A minibinder for a Rhodospirillales PAS domain protein

A proline in one of the target's loops lies against both of the starting binder's first two helices. The target is a PAS domain-containing protein from Rhodospirillales, possibly one domain of it, and the binder has 63 residues. Every structure and binding outcome here is a computational prediction, not a measurement.

Target: MSGFDADAFAAQIRHPVLRRMFAYWRDKAGARNMPTRADLDPIDFPYALGYVMLVEVERAPLRFRFRLYGSALVKYFADGDYTGKYADQLLPPDYAPFVVAAYTTAVEGGVPRHAQREMVIDRQILNYDVLTLPLAHVRNPDEIAMLLVVMIPAPSMPVL

Starting binder: MEISEVLLMEILNVAGNPDDFEKDYIKFATDDGDDDDDEYEYYKKKIKKLIDKLKELEKKLKQ

Structure prediction before any mutation:
């Protein structure tokens, strides 16, 4: 596991929900590089489950399918439930390539990723924190089968 | 599993209602391309006590 420093990575995560999720993922991995989906029980992270996207990695060609698009995210963005749909089908069309590139980078890098993003949507600035955690194939422990993506939108500033 | 009111409130703050939490839970836990009714029923039973307590708390808050 050259180059990845889990303690340094954890220290960069400011959002307490994402810190808890990373610690949980790390605990379930144990001595392995990453856990499988089956190693995780959502009863252990009920405080985050609605913000979870479980992304299946399809290969030849590389595509990303939402196996779960969390109910809190569905409500927050009001643009539909993408469960069963692909990242390249996200709207608006300019957004889809950004997401596809982010998931591709996570699969090729093979390590956890954390990002704080700022987007302009409908003349408002939307801030969010996103944690992307690889999950191993059950039979091939070096192959990433899924991405556990936890996305926390920042609350809007009230207008006085 | 010990079920506190703090935990229940945390769940409702995220999911908004018990049915959405149950749906997300089961969808995460089961194979999405597999409609094995035994697996679905196993997980539904596993969280039944939590869902019942969430519904009880939701009803109390509606008063």

That proline is P46, met by the binder's L7, I11 and F21. Nearby, binder F28 sits in a largely hydrophobic pocket of target residues R37, L40, P42, F45, V52, L54, L68 and L148. Each design alters the binder of the current lead, initially this starting sequence.

The first design combines A15→S and A29→P. Loop residue A15 makes a backbone hydrogen bond to target K75, and A29, in helix 2, makes one to R37. The predicted affinity trails far behind the current lead's. No reliable pose emerges. Proline may distort the backbone beside F28, though serine's part cannot be separated.

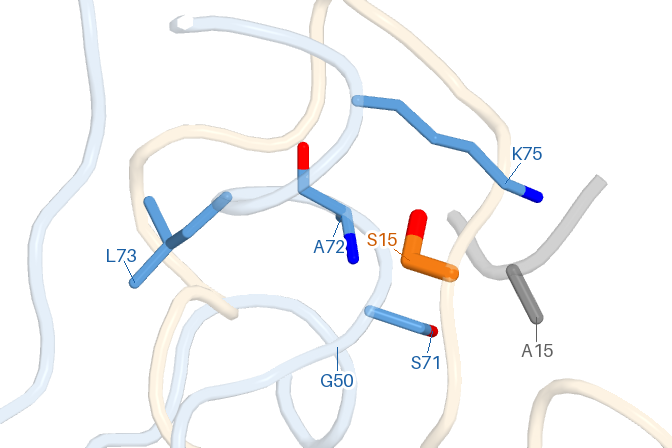
A15→S laid onto the earlier pose near target G50, S71 and K75, with the old side chain gray, the new orange and target residues blue. Here and below, any dashes link polar atoms that lie close in one sampled model; a bond that most other predictions lack is treated as absent in the text.

Next come K27→P and D31→Y. K27, in helix 2, rests on target L68, while loop residue D31 grazes R67. The modelled interface binds far worse, with no dependable placement. Proline lacks the amide hydrogen a helix needs, which makes it the likelier cause.

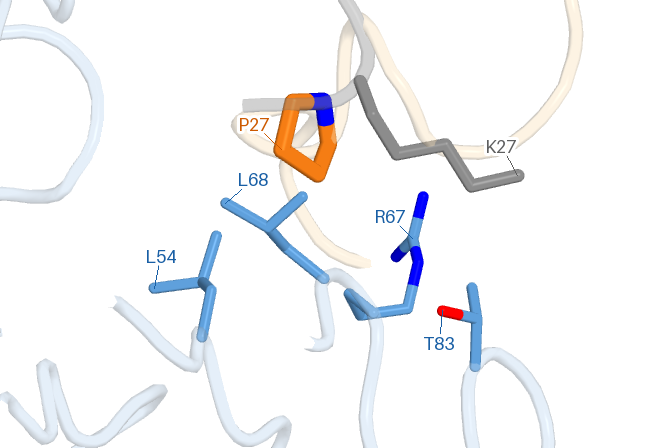
K27→P with target L54, R67, L68 and T83.

L7→Y alters the helix 1 residue lying on target P46, and D31→E lengthens the acid near R67. Predicted affinity goes up, and this becomes the current lead. Y7 keeps P46 and hydrogen-bonds to the backbone of target I43. E31 forms a salt bridge with R37, plausibly through its longer reach, and a backbone hydrogen bond to R67. Either change could supply the gain.

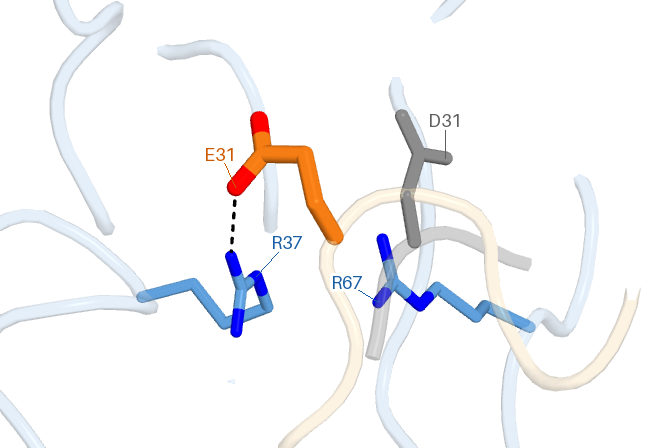
D31→E with target R37 and R67.

D20→Y and F28→I both fall in helix 2. D20 touches target S71 and pairs with K75, and F28 fills the pocket. The pair confers a predicted affinity far below the current lead's, and the pose is uncertain. A shorter, branched isoleucine probably underfills the pocket, while tyrosine removes the charge facing K75.

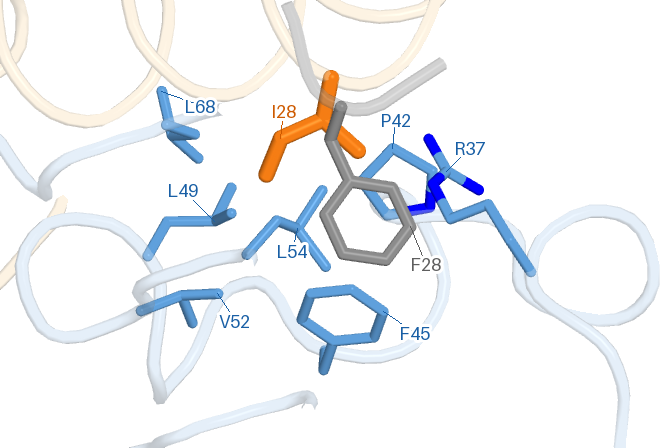
F28→I among target R37, P42, F45, L49, V52, L54 and L68.

Another design joins D20→E, at the K75 salt bridge, with D24→Y. D24, in helix 2, touches target L49 and L68 and hydrogen-bonds to both the side chain and backbone of S71. This interface is computed to bind much more weakly. E20 finds no stable partner. Y24 still touches both leucines and bonds to the L49 backbone, but loses S71. The short aspartates seem to fit a geometry that larger residues miss.

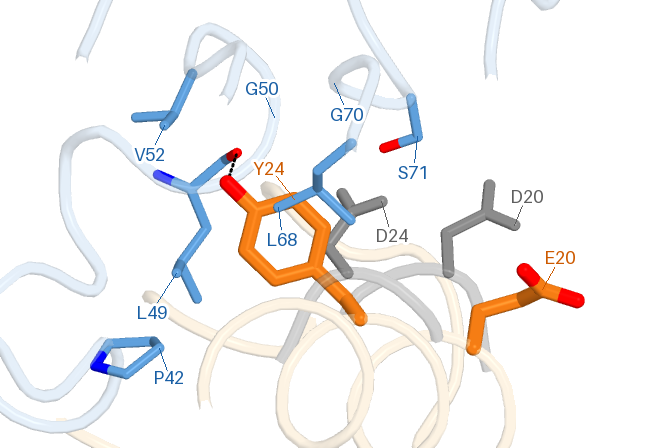
D24→Y and D20→E with target P42, L49, G50, V52, L68, G70 and S71.

E10→K reverses the helix 1 charge paired with target R20, and D24→S shortens the partner of S71. Predicted affinity falls steeply. K10 lies on target Y47 but brings positive charge close to R20, and S24 retains only L49. Repulsion and the missing hydrogen bonds probably both contribute.

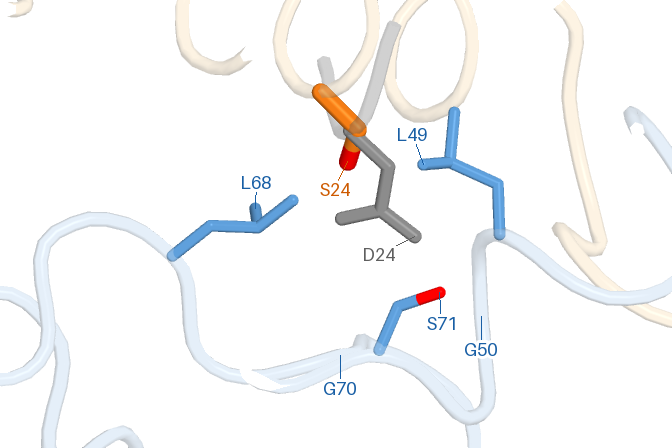
D24→S with target L49, G50, L68, G70 and S71.

E31→H and D32→W change the loop after helix 2, where E31 bonds to target R37 and R67 and D32 just brushes R67. The expected affinity falls far short of the current lead's. The pose shifts: H31 lies on R67, L68 and T83, W32 enters the pocket that F28 occupies in the lead, and the bonds to K75 disappear. A second aromatic may compete for the pocket and pull the binder out of register.

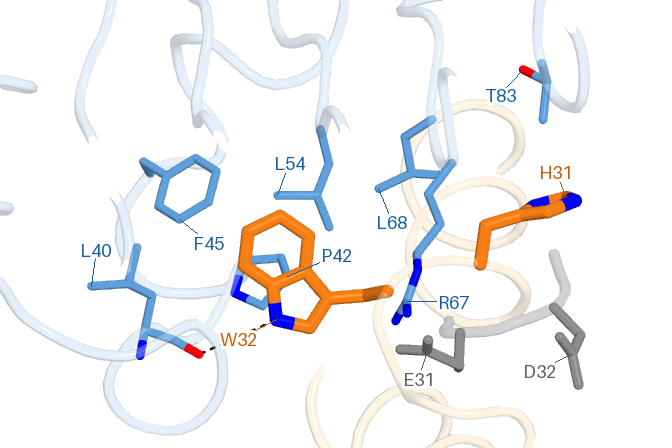
D32→W and E31→H with target L40, P42, F45, L54, R67, L68 and T83, the old binder laid onto the new pose.

Y7→M replaces the ring that touches target P46 and bonds to I43, while A15→Q enlarges the residue whose backbone meets K75. The modelled interface binds about equally well, so the lead stands. M7 lies against I43 and P46 without the hydrogen bond, and Q15 adds bonds to S71 and the G50 backbone. The effects may cancel, or both may be small.

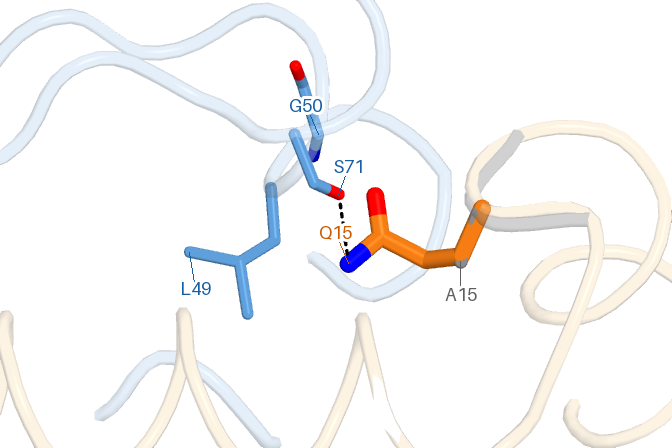
A15→Q with target L49, G50 and S71.

E10→I removes the acid facing target R20, and Y25→F takes the hydroxyl from a helix 2 ring resting on P42 and I43. Predicted affinity drops sharply. I10 lies on P46 and Y47, and F25 adds L49, but the pose moves and binder Y7 and I11 leave P46. As with lysine at position 10, losing the salt bridge is a plausible cause, although neither design isolates it.

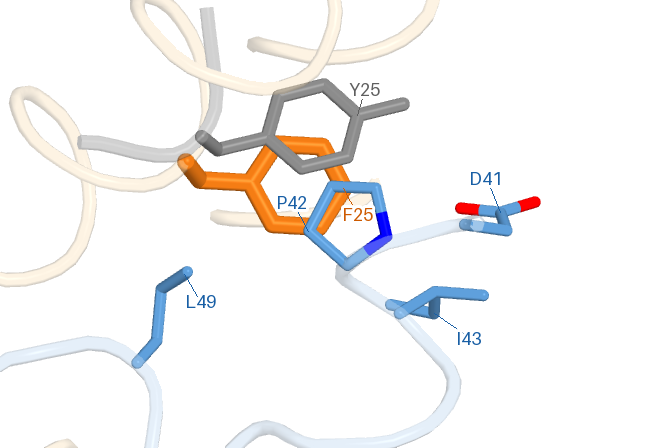
Y25→F with target D41, P42, I43 and L49.

D20→M and Y25→N replace, respectively, the partner of target S71 and K75 and the ring on P42 and I43. The computed affinity is far beneath the current lead's, and no trustworthy pose is found. Giving up a charge pair and a hydrophobic contact together could explain this.

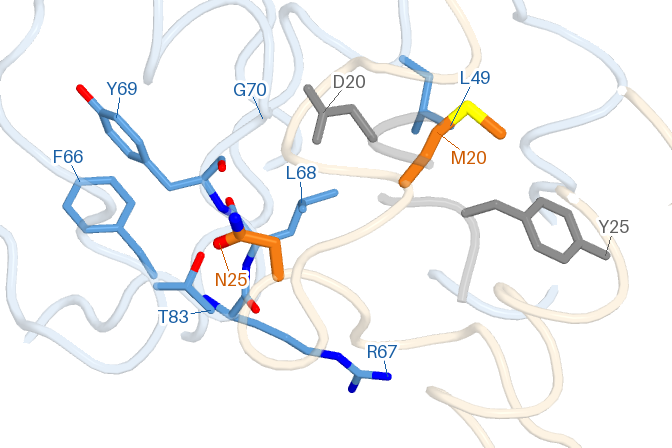
Y25→N and D20→M laid onto the earlier pose, with target L49, F66, R67, L68, Y69, G70 and T83.

K23→E alters a helix 2 lysine paired with target D81, and T30→P a loop residue whose backbone bonds to R67. This variant is predicted to bind far worse, and its position on the target is unresolved. Glutamate would be expected to repel D81, and proline may disturb the backbone approaching R67.

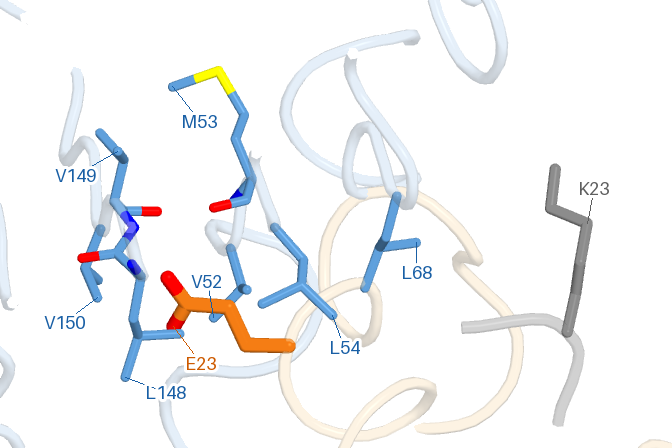
K23→E laid onto the earlier pose, with target V52, M53, L54, L68, L148, V149 and V150.

E2→K changes a residue without lasting target contact, and A15→H changes the one bonded through its backbone to target K75. Predicted affinity rises, and both changes pass into the current lead. K2 also finds no steady partner. H15 keeps the K75 bond, lies on L49 and G50 and hydrogen-bonds to the G50 backbone. Its partly polar ring is the likelier contributor, though the charge at position 2 could matter.

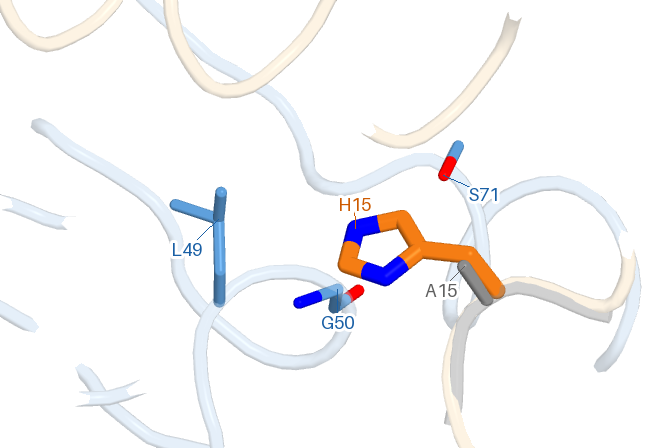
A15→H with target L49, G50 and S71.

E31→Q neutralizes the partner of target R37, while K46→R alters a helix 3 residue that scarcely reaches D41. The predicted affinity roughly equals that of the current lead, which is retained. Q31 keeps the backbone bond to R67 but loses the salt bridge, and R46 forms one with D41. One charge pair may compensate for the other.

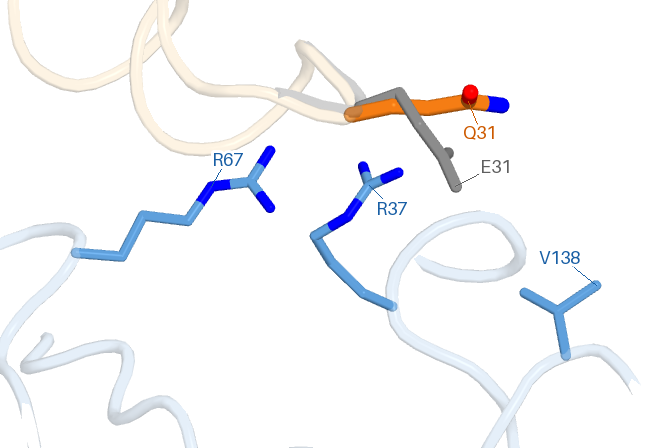
E31→Q with target R37, R67 and V138.

Y7→L and H15→F replace the tyrosine on target I43 and P46 and the histidine on L49 and G50. The modelled interface binds far less well. L7 loses steady contact, F15 turns up on I43 and P46, and the binder's E10 and I11 part from R20 and P46. Leucine touches P46 in the starting design, so suspicion falls on phenylalanine, whose ring cannot hydrogen-bond and may seek a more hydrophobic surface.

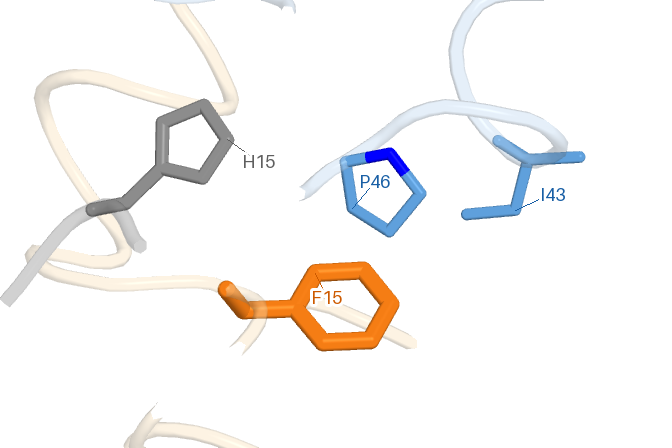
H15→F with target I43 and P46, the old binder laid onto the new pose.

Y7→M, at the I43 and P46 contact, now accompanies G16→E, in a loop position that only skims target K75. Predicted affinity increases, making this the current lead. M7 touches both I43 and P46. E16 forms a salt bridge with K75, while D20 loses its own and H15 gives up its hydrogen bonds. Since the earlier methionine design shows no net gain, E16 is the more probable source, but it is not tested alone.

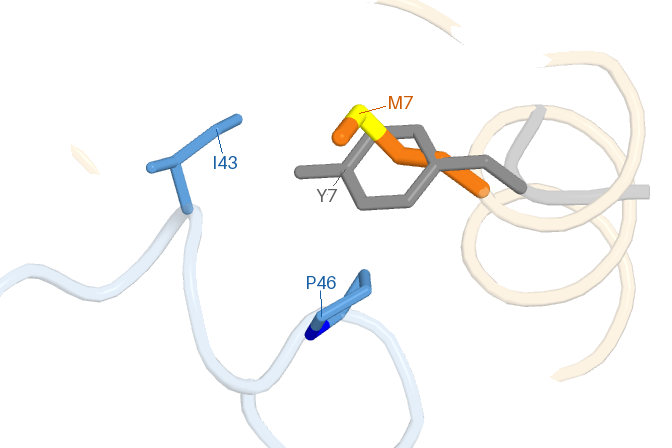
Y7→M with target I43 and P46.

K27→L and A29→M change helix 2, where K27 touches target L68 and T83 and the A29 backbone bonds to R37. The expected affinity about matches the current lead's, and neither change is kept. L27 preserves both contacts, suggesting that lysine serves here through its hydrocarbon stem. M29 trades the R37 bond for contact with P42.

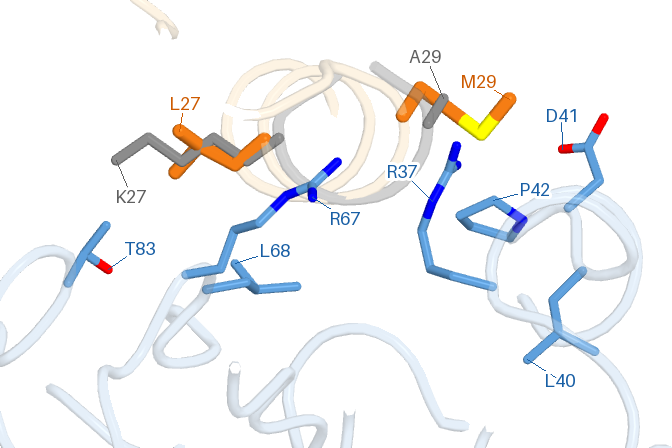
K27→L and A29→M with target R37, L40, D41, P42, R67, L68 and T83.

The best design overall carries E2→K, L7→M, A15→H, G16→E and D31→E. It is predicted to bind far better than the starting binder, with a confidently modelled interface.

Final binder: MKISEVMLMEILNVHENPDDFEKDYIKFATEDGDDDDDEYEYYKKKIKKLIDKLKELEKKLKQ

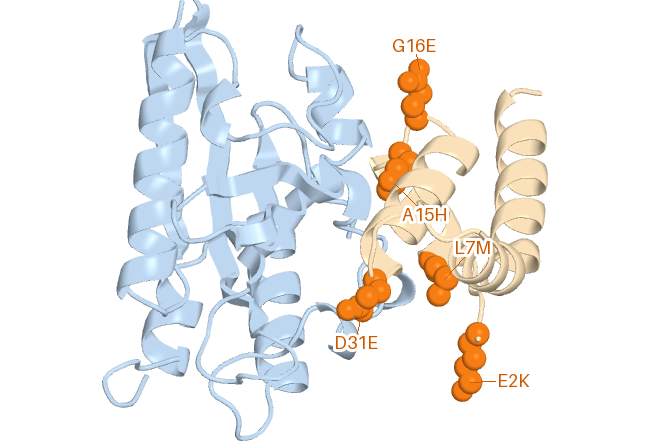
The whole final complex, target pale blue and binder pale orange, with side chains that differ from the start as orange spheres.

The predictions favor a hydrophobic center with well-placed polar groups around it, although paired changes leave individual contributions uncertain. On the binder, F28 fills the pocket, Y25 covers target P42, F21 meets L49, and I11 and a methionine or tyrosine at position 7 cover P46. A short aspartate at 24 hydrogen-bonds to target S71, with D20 alongside, and histidine at 15 suits L49 and G50. Acids at binder positions 10, 16 and 31 face the target's R20, K75 and R37, though the last appears negotiable. Position 27 accepts lysine or leucine against target L68.

The predictions disfavor proline in or just after helix 2, a smaller residue at 28, a competing aromatic at 32 and phenylalanine at 15. They also argue against replacing D20 or D24, removing the acid at 10, or setting like charges opposite the target's R20 and D81.